User: The target is a bacterial DUF4085 family protein.

Target sequence: MINRIYQNKLGVTKFNKYFSYLKDIRDEIDPYIYEFFSDERKYQLRGEKTLHDSWIQDFKISRELKTVENTNSSIELRLLLADWENVLILNYYDAFFEKIPLEIFDEQHLQNDLLVHELQWDQQTKRYRHIICFDNDVDLVINFAAFKYSYINAKQI

Starting nanobody, numbered sequentially along the chain: QVQLVESVGGLVQPGDSLRLSCAASGPDFDEYSFAWFRQVPGKEREFVSHIKASGRTKYADSVEGRFTISRDSAKRTVYLQMNTLAPEDTAAYYCAASRGFIRRPRDPSGYASWGQGTLVTVSS

In silico complex, binder last:
């Protein structure tokens, strides 16, 4: 679960401990991943790059043959951003859901807005966790080894 | 800390409309999410509607299509437009606010600040 992004006594969400943590692990992790997750614009209450208040548009799990003896799974998560014009596509490689609650599909009338999200690095396994908290206690946890992202205009196609 | 003051409610007839306002004093209005709850004596507070800092809105099923929540940053005010009022809408209405994210926006415990409440009576 998230543990470095927190609310203070006044109910205000604070990111200082989390961004300090990211700086501490910067030299151990992929610079591309560091640049995405350390960008404060990804966490703002408003803005064209923020994940805050986005909705899951869809997701896809795919199996890929990496060698003749192995297969890997990838996850593609598409977030419709709060501006209703842009989609953020998150691609996680060598990945699996550690947590995907069934409520994400049952709460059609309750809009599951993304609230906060947090990257965690496991030095022993050399794997990442992306913890994504939505409202109504709907949380996703994705474990992965590699990551790419892109922004597209939702009106494309 | 935000302080919330609701407008005066009223006595109306079935089918009437009424607009409630909630004046929010204090800094950083645009950082707050707001909600309306209502309470009938002897029952728990019931979620009516909320509006996030982003402008996104949600409604209880019982009021969707009839009620509209909105916010005005220049006036630092949140509104609840109540149309097609029915006797079952009779309640004390409360404005509520919280700064930052709210994990359970339909639960009163998700909100740090509350107005005094205002009575809306729809005659039967």
């Amino acid at each position: 679960m998230i543990n470095r992004i927190y609310q203070n006594k006044l109910g205000v969400t604070k990111f200082n401990k989390y961004f300090s943590y990211l700086k501490d692990i910067r030299d151990e992790i992929d610079p591309y991943i560091y640049e995405f997750f350390s960008d404060e614009r990804k966490y703002q209450l408003r803005g064209e790059k923020t994940l805050h208040d986005s909705w899951i548009q869809d997701f896809k799990i795919s199996r890929e043959l990496k060698t003749v003896e192995n297969t890997n799974s990838s996850i593609e998560l598409r977030l419709l951003l709060a501006d209703w014009e842009n989609v953020l596509i998150l691609n996680y490689y060598d990945a699996f859901f550690e947590k995907i609650p069934l409520e994400i599909f049952d709460e059609q009338h309750l809009q599951n807005d993304l609230l906060v999200h947090e990257l965690q690095w496991d030095q022993q396994t050399k794997r990442y966790r992306h913890i994504i908290c939505f409202d109504n206690d709907v949380d996703l946890v994705i474990n992965f080894a590699a990551f790419k992202y892109s922004y597209i205009n939702a009106k494309q196609i | 800390q935000v302080q919330l003051v609701e407008s005066v409610g009223g006595l109306v007839q079935p089918g009437d409309s009424l607009r409630l306002s909630c004046a929010a004093s204090g800094p950083d209005f645009d950082e707050y999410s707001f909600a309306w709850f209502r309470q009938v004596p002897g029952k728990e507070r019931e979620f009516v509607s909320h509006i996030k800092a982003s402008g996104r809105t949600k409604y209880a099923d019982s009021v969707e299509g009839r009620f509209t929540i909105s916010r005005d940053s220049a006036k630092r005010t949140v509104y609840l437009q109540m149309n097609t009022l029915a006797p079952e809408d009779t309640a004390a209405y409360y404005c509520a606010a919280s700064r930052g994210f709210i994990r359970r926006p339909r639960d009163p415990s998700g909100y740090a600040s509350w107005g005094q409440g205002t009575l809306v009576t729809v005659s039967s």

Advisor: All structures and binding outcomes here are predicted from models of the target–binder complex, not measured.

User: The first trial combines R56P in the binder's CDR2 with R103H in CDR3. What happens?

Advisor: The pair is predicted to be deleterious. Neither the starting nanobody nor this variant docks reliably, so contacts cannot explain the drop or divide it between the mutations. The start remains the working design.

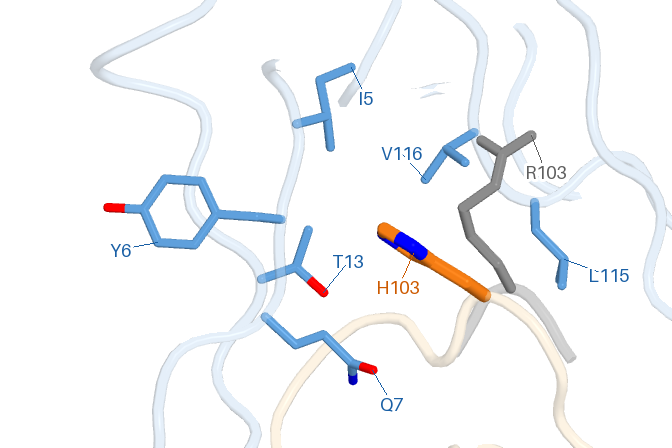
R103H near target Q7, T13, L115 and V116, with the old binder laid onto the new pose, the old side chain gray, the new one orange and target residues blue. Each close-up shows one of several predicted models, with close polar atoms joined by dashes; the description keeps to bonds found in a majority of the models.

User: What about R99E in CDR3?

Advisor: It is predicted to be neutral. The charge flips from positive to negative, but the binding position stays uncertain, and the mutation is not kept.

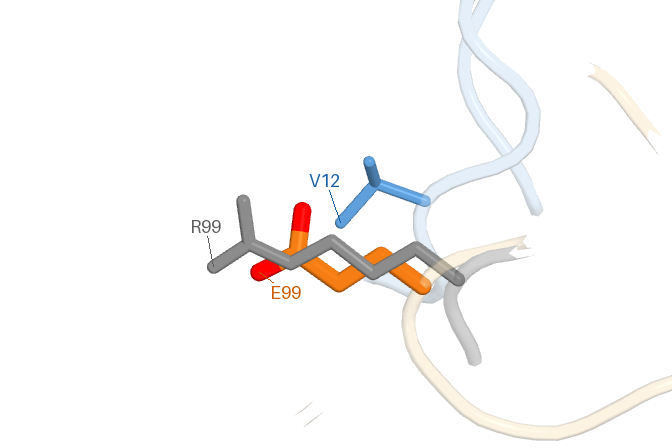
R99E beside target V12.

User: And R56P by itself?

Advisor: It scores below the start. Proline removes a positive charge and restricts the CDR2 backbone, but without a trustworthy pose, neither effect can be tied to the result.

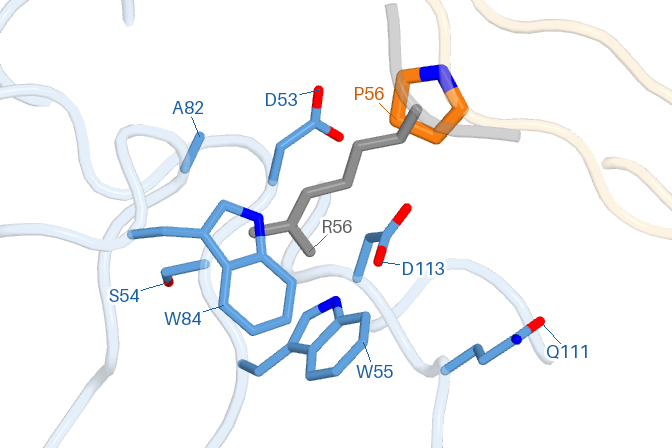
R56P with target D53, W55, W84 and D113.

User: How does R56Q do at the same position?

Advisor: The modelled interface deteriorates here too. Glutamine is flexible and polar, so proline's rigidity is unlikely to be the whole story. Both replacements lose the charge, though the docking is too uncertain to confirm that as the cause.

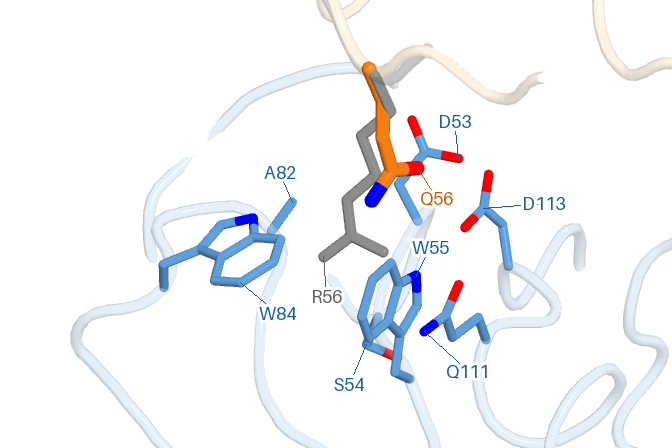
R56Q with target D53, W55, W84 and D113.

User: Next come K52E in CDR2 and R104Y in CDR3, together.

Advisor: This combination scores below the start. It trades positive side chains for an acid and an aromatic ring. No dependable pose emerges, and neither mutation can be singled out.

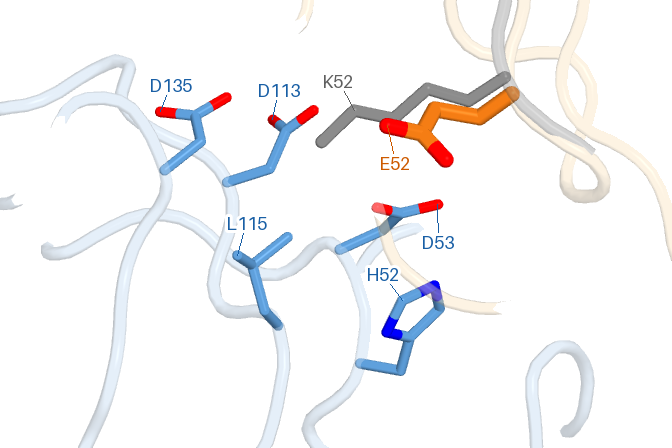
K52E with target D53, D113 and D135.

User: What does S54D do in CDR2?

Advisor: It is predicted to be deleterious. A small hydroxyl side chain gives way to a negatively charged one, but the complex is still too poorly defined to show why that hurts.

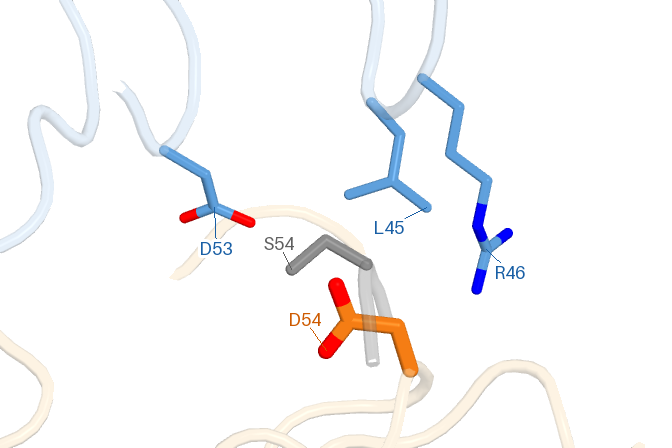
S54D with target L45, R46 and D53.

User: And S54Y with G100L in CDR3?

Advisor: The modelled interface deteriorates. Both mutations put bulk where there was little, although no reliable contacts show whether either causes crowding. The working design is still the starting sequence.

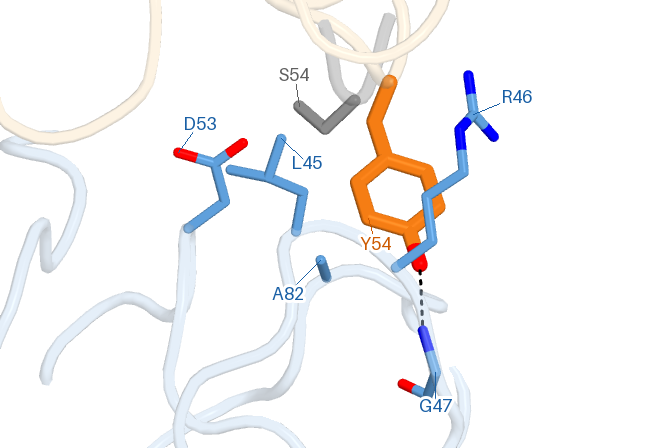
S54Y with target L45, R46, D53 and A82.

User: What happens when K52R is combined with R99E?

Advisor: The pair is predicted to be beneficial, and a credible pose appears. Binder R52 lies against target D53 and forms salt bridges with D53, D113 and D135, while binder E99 rests on target V12.

Arginine keeps lysine's charge but spreads it over a broad guanidinium group, which plausibly suits a cluster of aspartates. Since R99E alone was neutral, K52R appears necessary for the gain, but it is not tested alone and may need its partner. Both enter the working design.

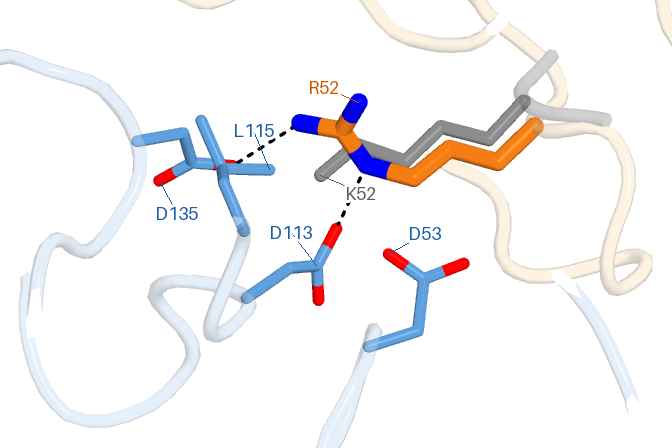
K52R with target D53, D113, L115 and D135.

User: How does P105H in CDR3 fare on that background?

Advisor: It scores above the working design and is carried forward. The local contacts do not explain why, as histidine, like proline, only grazes target D135 and N136. Elsewhere, binder R52 gains packing against target L115, and the backbone of binder A53 gains a hydrogen bond to target R46. Removing proline's constraint may let the loops settle differently.

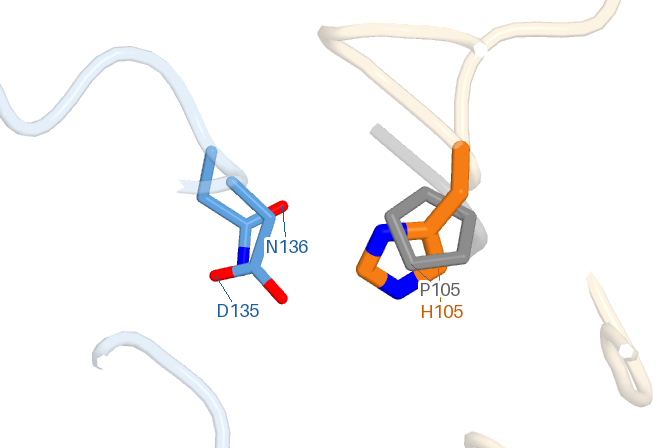
P105H beside target D135 and N136.

User: What about S54E together with R104F?

Advisor: The pair is predicted to be strongly deleterious, and the pose becomes unreliable again. Binder S54 had a hydrogen bond to target D53, while binder R104 packed against target D137 and formed a salt bridge with it. Glutamate could repel D53, and phenylalanine cannot pair with the charge of D137. Either or both could be responsible.

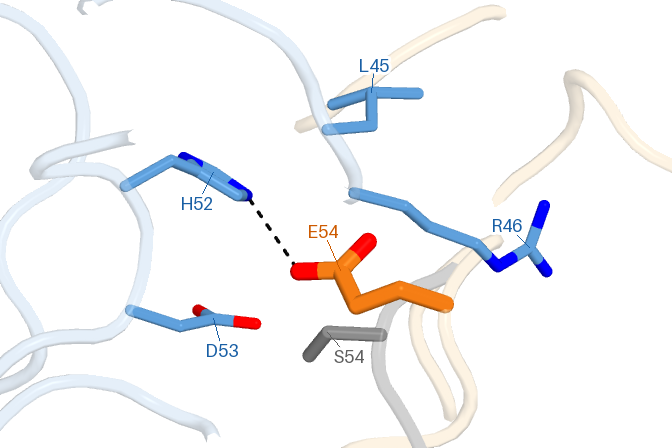
S54E with target L45, R46, H52 and D53.

User: And R104G alone?

Advisor: The modelled interface deteriorates. Glycine retains only a faint contact with target D137, without arginine's packing or salt bridge, and binder A53 also comes away from target L45. This suggests that a long, positive side chain is useful at 104, though glycine's flexibility may contribute to the loss.

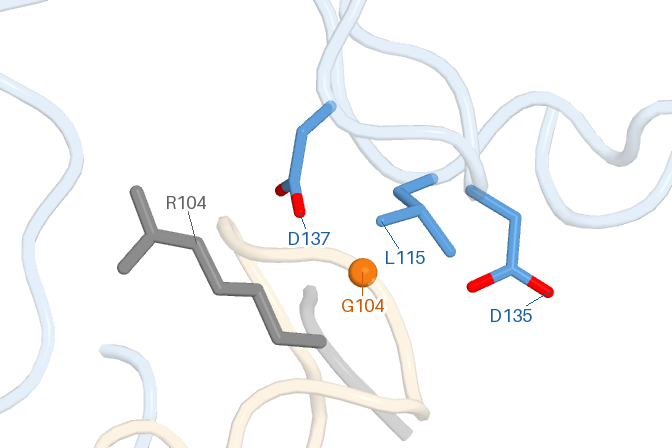
R104G with target L115, D135 and D137.

User: What does G100Y do in CDR3?

Advisor: It scores far below the working design. Glycine hardly reached target L45, whereas tyrosine packs against T13 and L45. Binder K58 also gains a hydrogen bond to the backbone of target Q111, and binder F101 reaches target F15, but binder R52 loses its packing on target D53.

With so much contact added, these changes do not readily explain the large drop. The loop may need glycine's small size or backbone freedom.

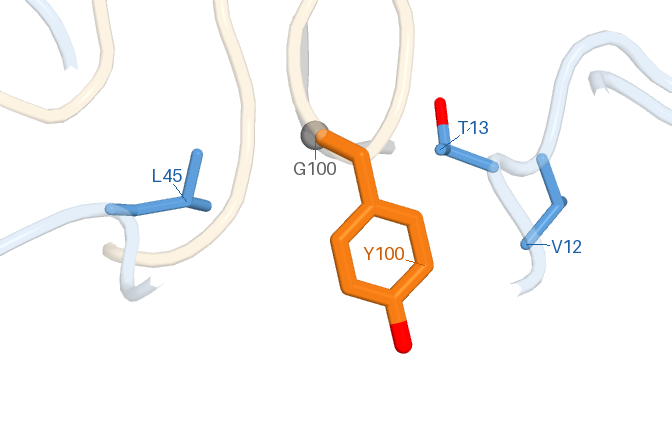
G100Y with target V12, T13 and L45.

User: How about R103Q?

Advisor: It is predicted to be deleterious. Binder R103 packed against target L115 and C133, made a backbone-to-backbone hydrogen bond with N136, and formed salt bridges with D137 and D139. Glutamine keeps only the L115 packing. Shorter and uncharged, it probably cannot both cover the nonpolar patch and engage the acids beside it.

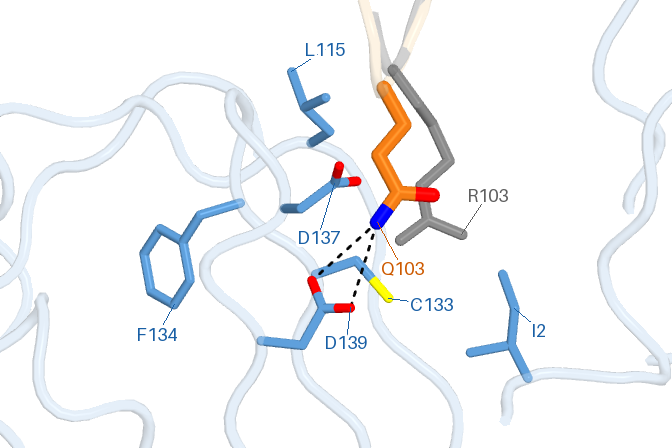
R103Q with target L115, C133, D137 and D139.

User: And A53N in the binder's CDR2?

Advisor: That scores below the working design. Asparagine keeps alanine's packing on target L45 and its backbone hydrogen bond to target R46, so the differences lie elsewhere. In CDR1, binder D30 loses its backbone hydrogen bond to R46 and binder E31 loses its salt bridge to the same residue. Binder R52 also stops packing on target D53.

New hydrogen bonds, from binder K58 to the backbone of target Q111 and from the backbone of binder F101 to target Q7, apparently do not compensate. The larger side chain may shift the neighboring loops.

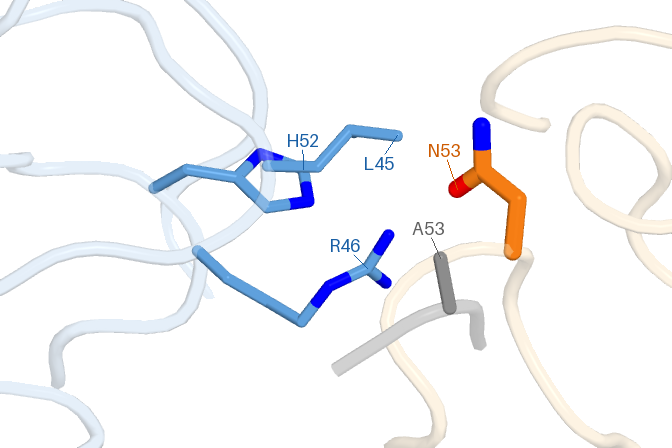
A53N with target L45, R46 and H52.

User: What happens with F101Y in CDR3?

Advisor: The modelled interface improves, and Y101 joins the working design. Phenylalanine packed against target T13, H52, L115 and V116. Tyrosine gives up L115, keeps the others, adds F15 and L45, and hydrogen-bonds to the backbone of target Y43. The likely advantage is a ring that still fits this pocket, with a hydroxyl that finds a polar partner.

Around it, binder E31 gains packing on target L45, binder K58 bonds to the backbone of target Q111, and binder E99 bonds to target Q7. In exchange, CDR2 loses the packing of R52 on target L115 and of R56 on target D53, along with the A53 backbone bond to target R46.

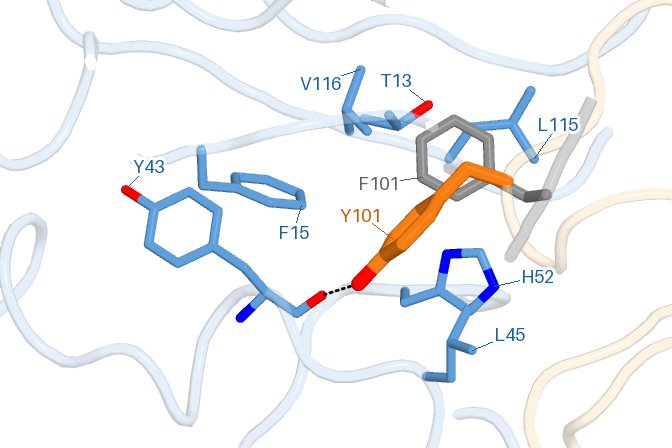
F101Y with target T13, F15, Y43, L45, H52 and V116.

User: How does R52N compare?

Advisor: It is predicted to be strongly deleterious. Binder R52 packed against target D53 and D113 and formed salt bridges with these and D135. Asparagine manages only a hydrogen bond to D53.

Binder S54 also loses its packing on target D53, binder E99 its bond to target Q7, and binder R104 its backbone bond to target D135. Losses across both loops suggest that arginine's reach and charge anchor the whole pose.

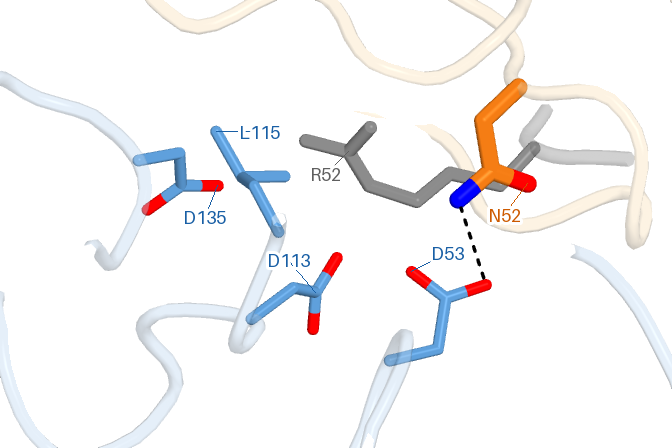
R52N with target D53, D113, L115 and D135.

User: What about S54N?

Advisor: It is predicted to be neutral, so serine stays. Asparagine preserves the hydrogen bond to target D53, although both it and binder R52 lack the earlier packing on that residue. The backbone of binder A53 regains its bond to target R46. An uncharged hydrogen-bond donor seems sufficient here, which would also fit the poorer showing of aspartate.

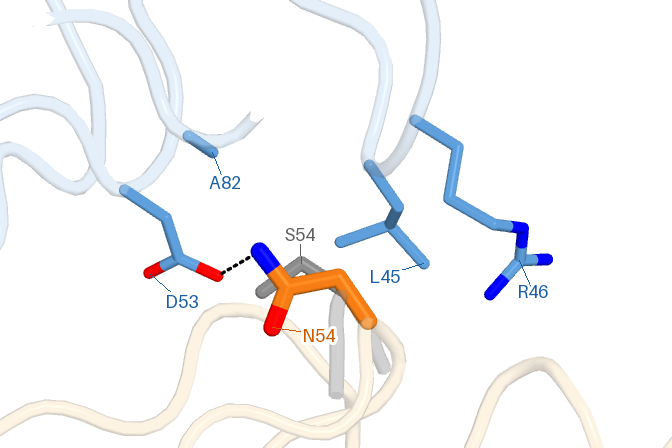
S54N with target L45, R46, D53 and A82.

User: And R56I?

Advisor: It scores about level with the working design and is not adopted. Binder R56 hydrogen-bonded to the backbone of target D53, packed against W55 and W84, and formed a salt bridge with D113. Isoleucine replaces all this with packing on target D53 and A82.

The charge at 56 therefore looks dispensable in this background, perhaps because nonpolar contact compensates. Proline and glutamine were tried before there was a reliable pose, so they are not directly comparable.

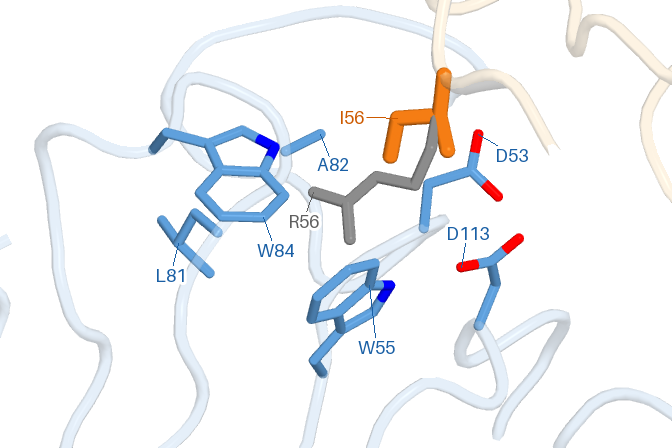
R56I with target D53, W55, A82, W84 and D113.

User: Which design is best overall?

Advisor: The one carrying K52R, R99E, F101Y and P105H. It scores far above the start, and its interface is predicted with moderate confidence.

Final sequence: QVQLVESVGGLVQPGDSLRLSCAASGPDFDEYSFAWFRQVPGKEREFVSHIRASGRTKYADSVEGRFTISRDSAKRTVYLQMNTLAPEDTAAYYCAASEGYIRRHRDPSGYASWGQGTLVTVSS

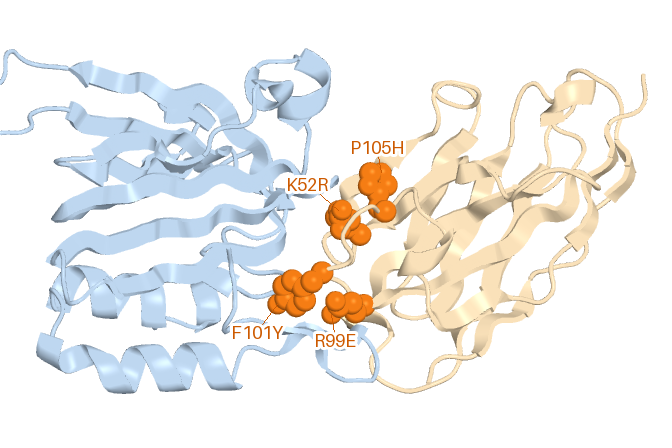
The whole final complex, with the target pale blue, the binder pale orange and side chains that differ from the start as orange spheres.

User: What does this target want from a binder?

Advisor: The predictions favor long, positive side chains facing its acidic surface: binder R52 at target D53, D113 and D135, binder R103 at D137 and D139, and binder R104 at D137. They also favor tyrosine at binder 101, filling the pocket around target F15, L45 and V116 while bonding to the Y43 backbone.

In supporting roles, binder E99 hydrogen-bonds to target Q7 and T13, binder H105 now hydrogen-bonds to target D135, and binder D30 and E31 engage target R46. Binder 54 suits a small, uncharged hydrogen-bond donor, while 56 accepts arginine or isoleucine in the final background.

The predictions argue against shorter, uncharged replacements for the arginines at binder 52, 103 and 104, an acid at 54, and added bulk at 53 or 100, even where that bulk creates new contacts.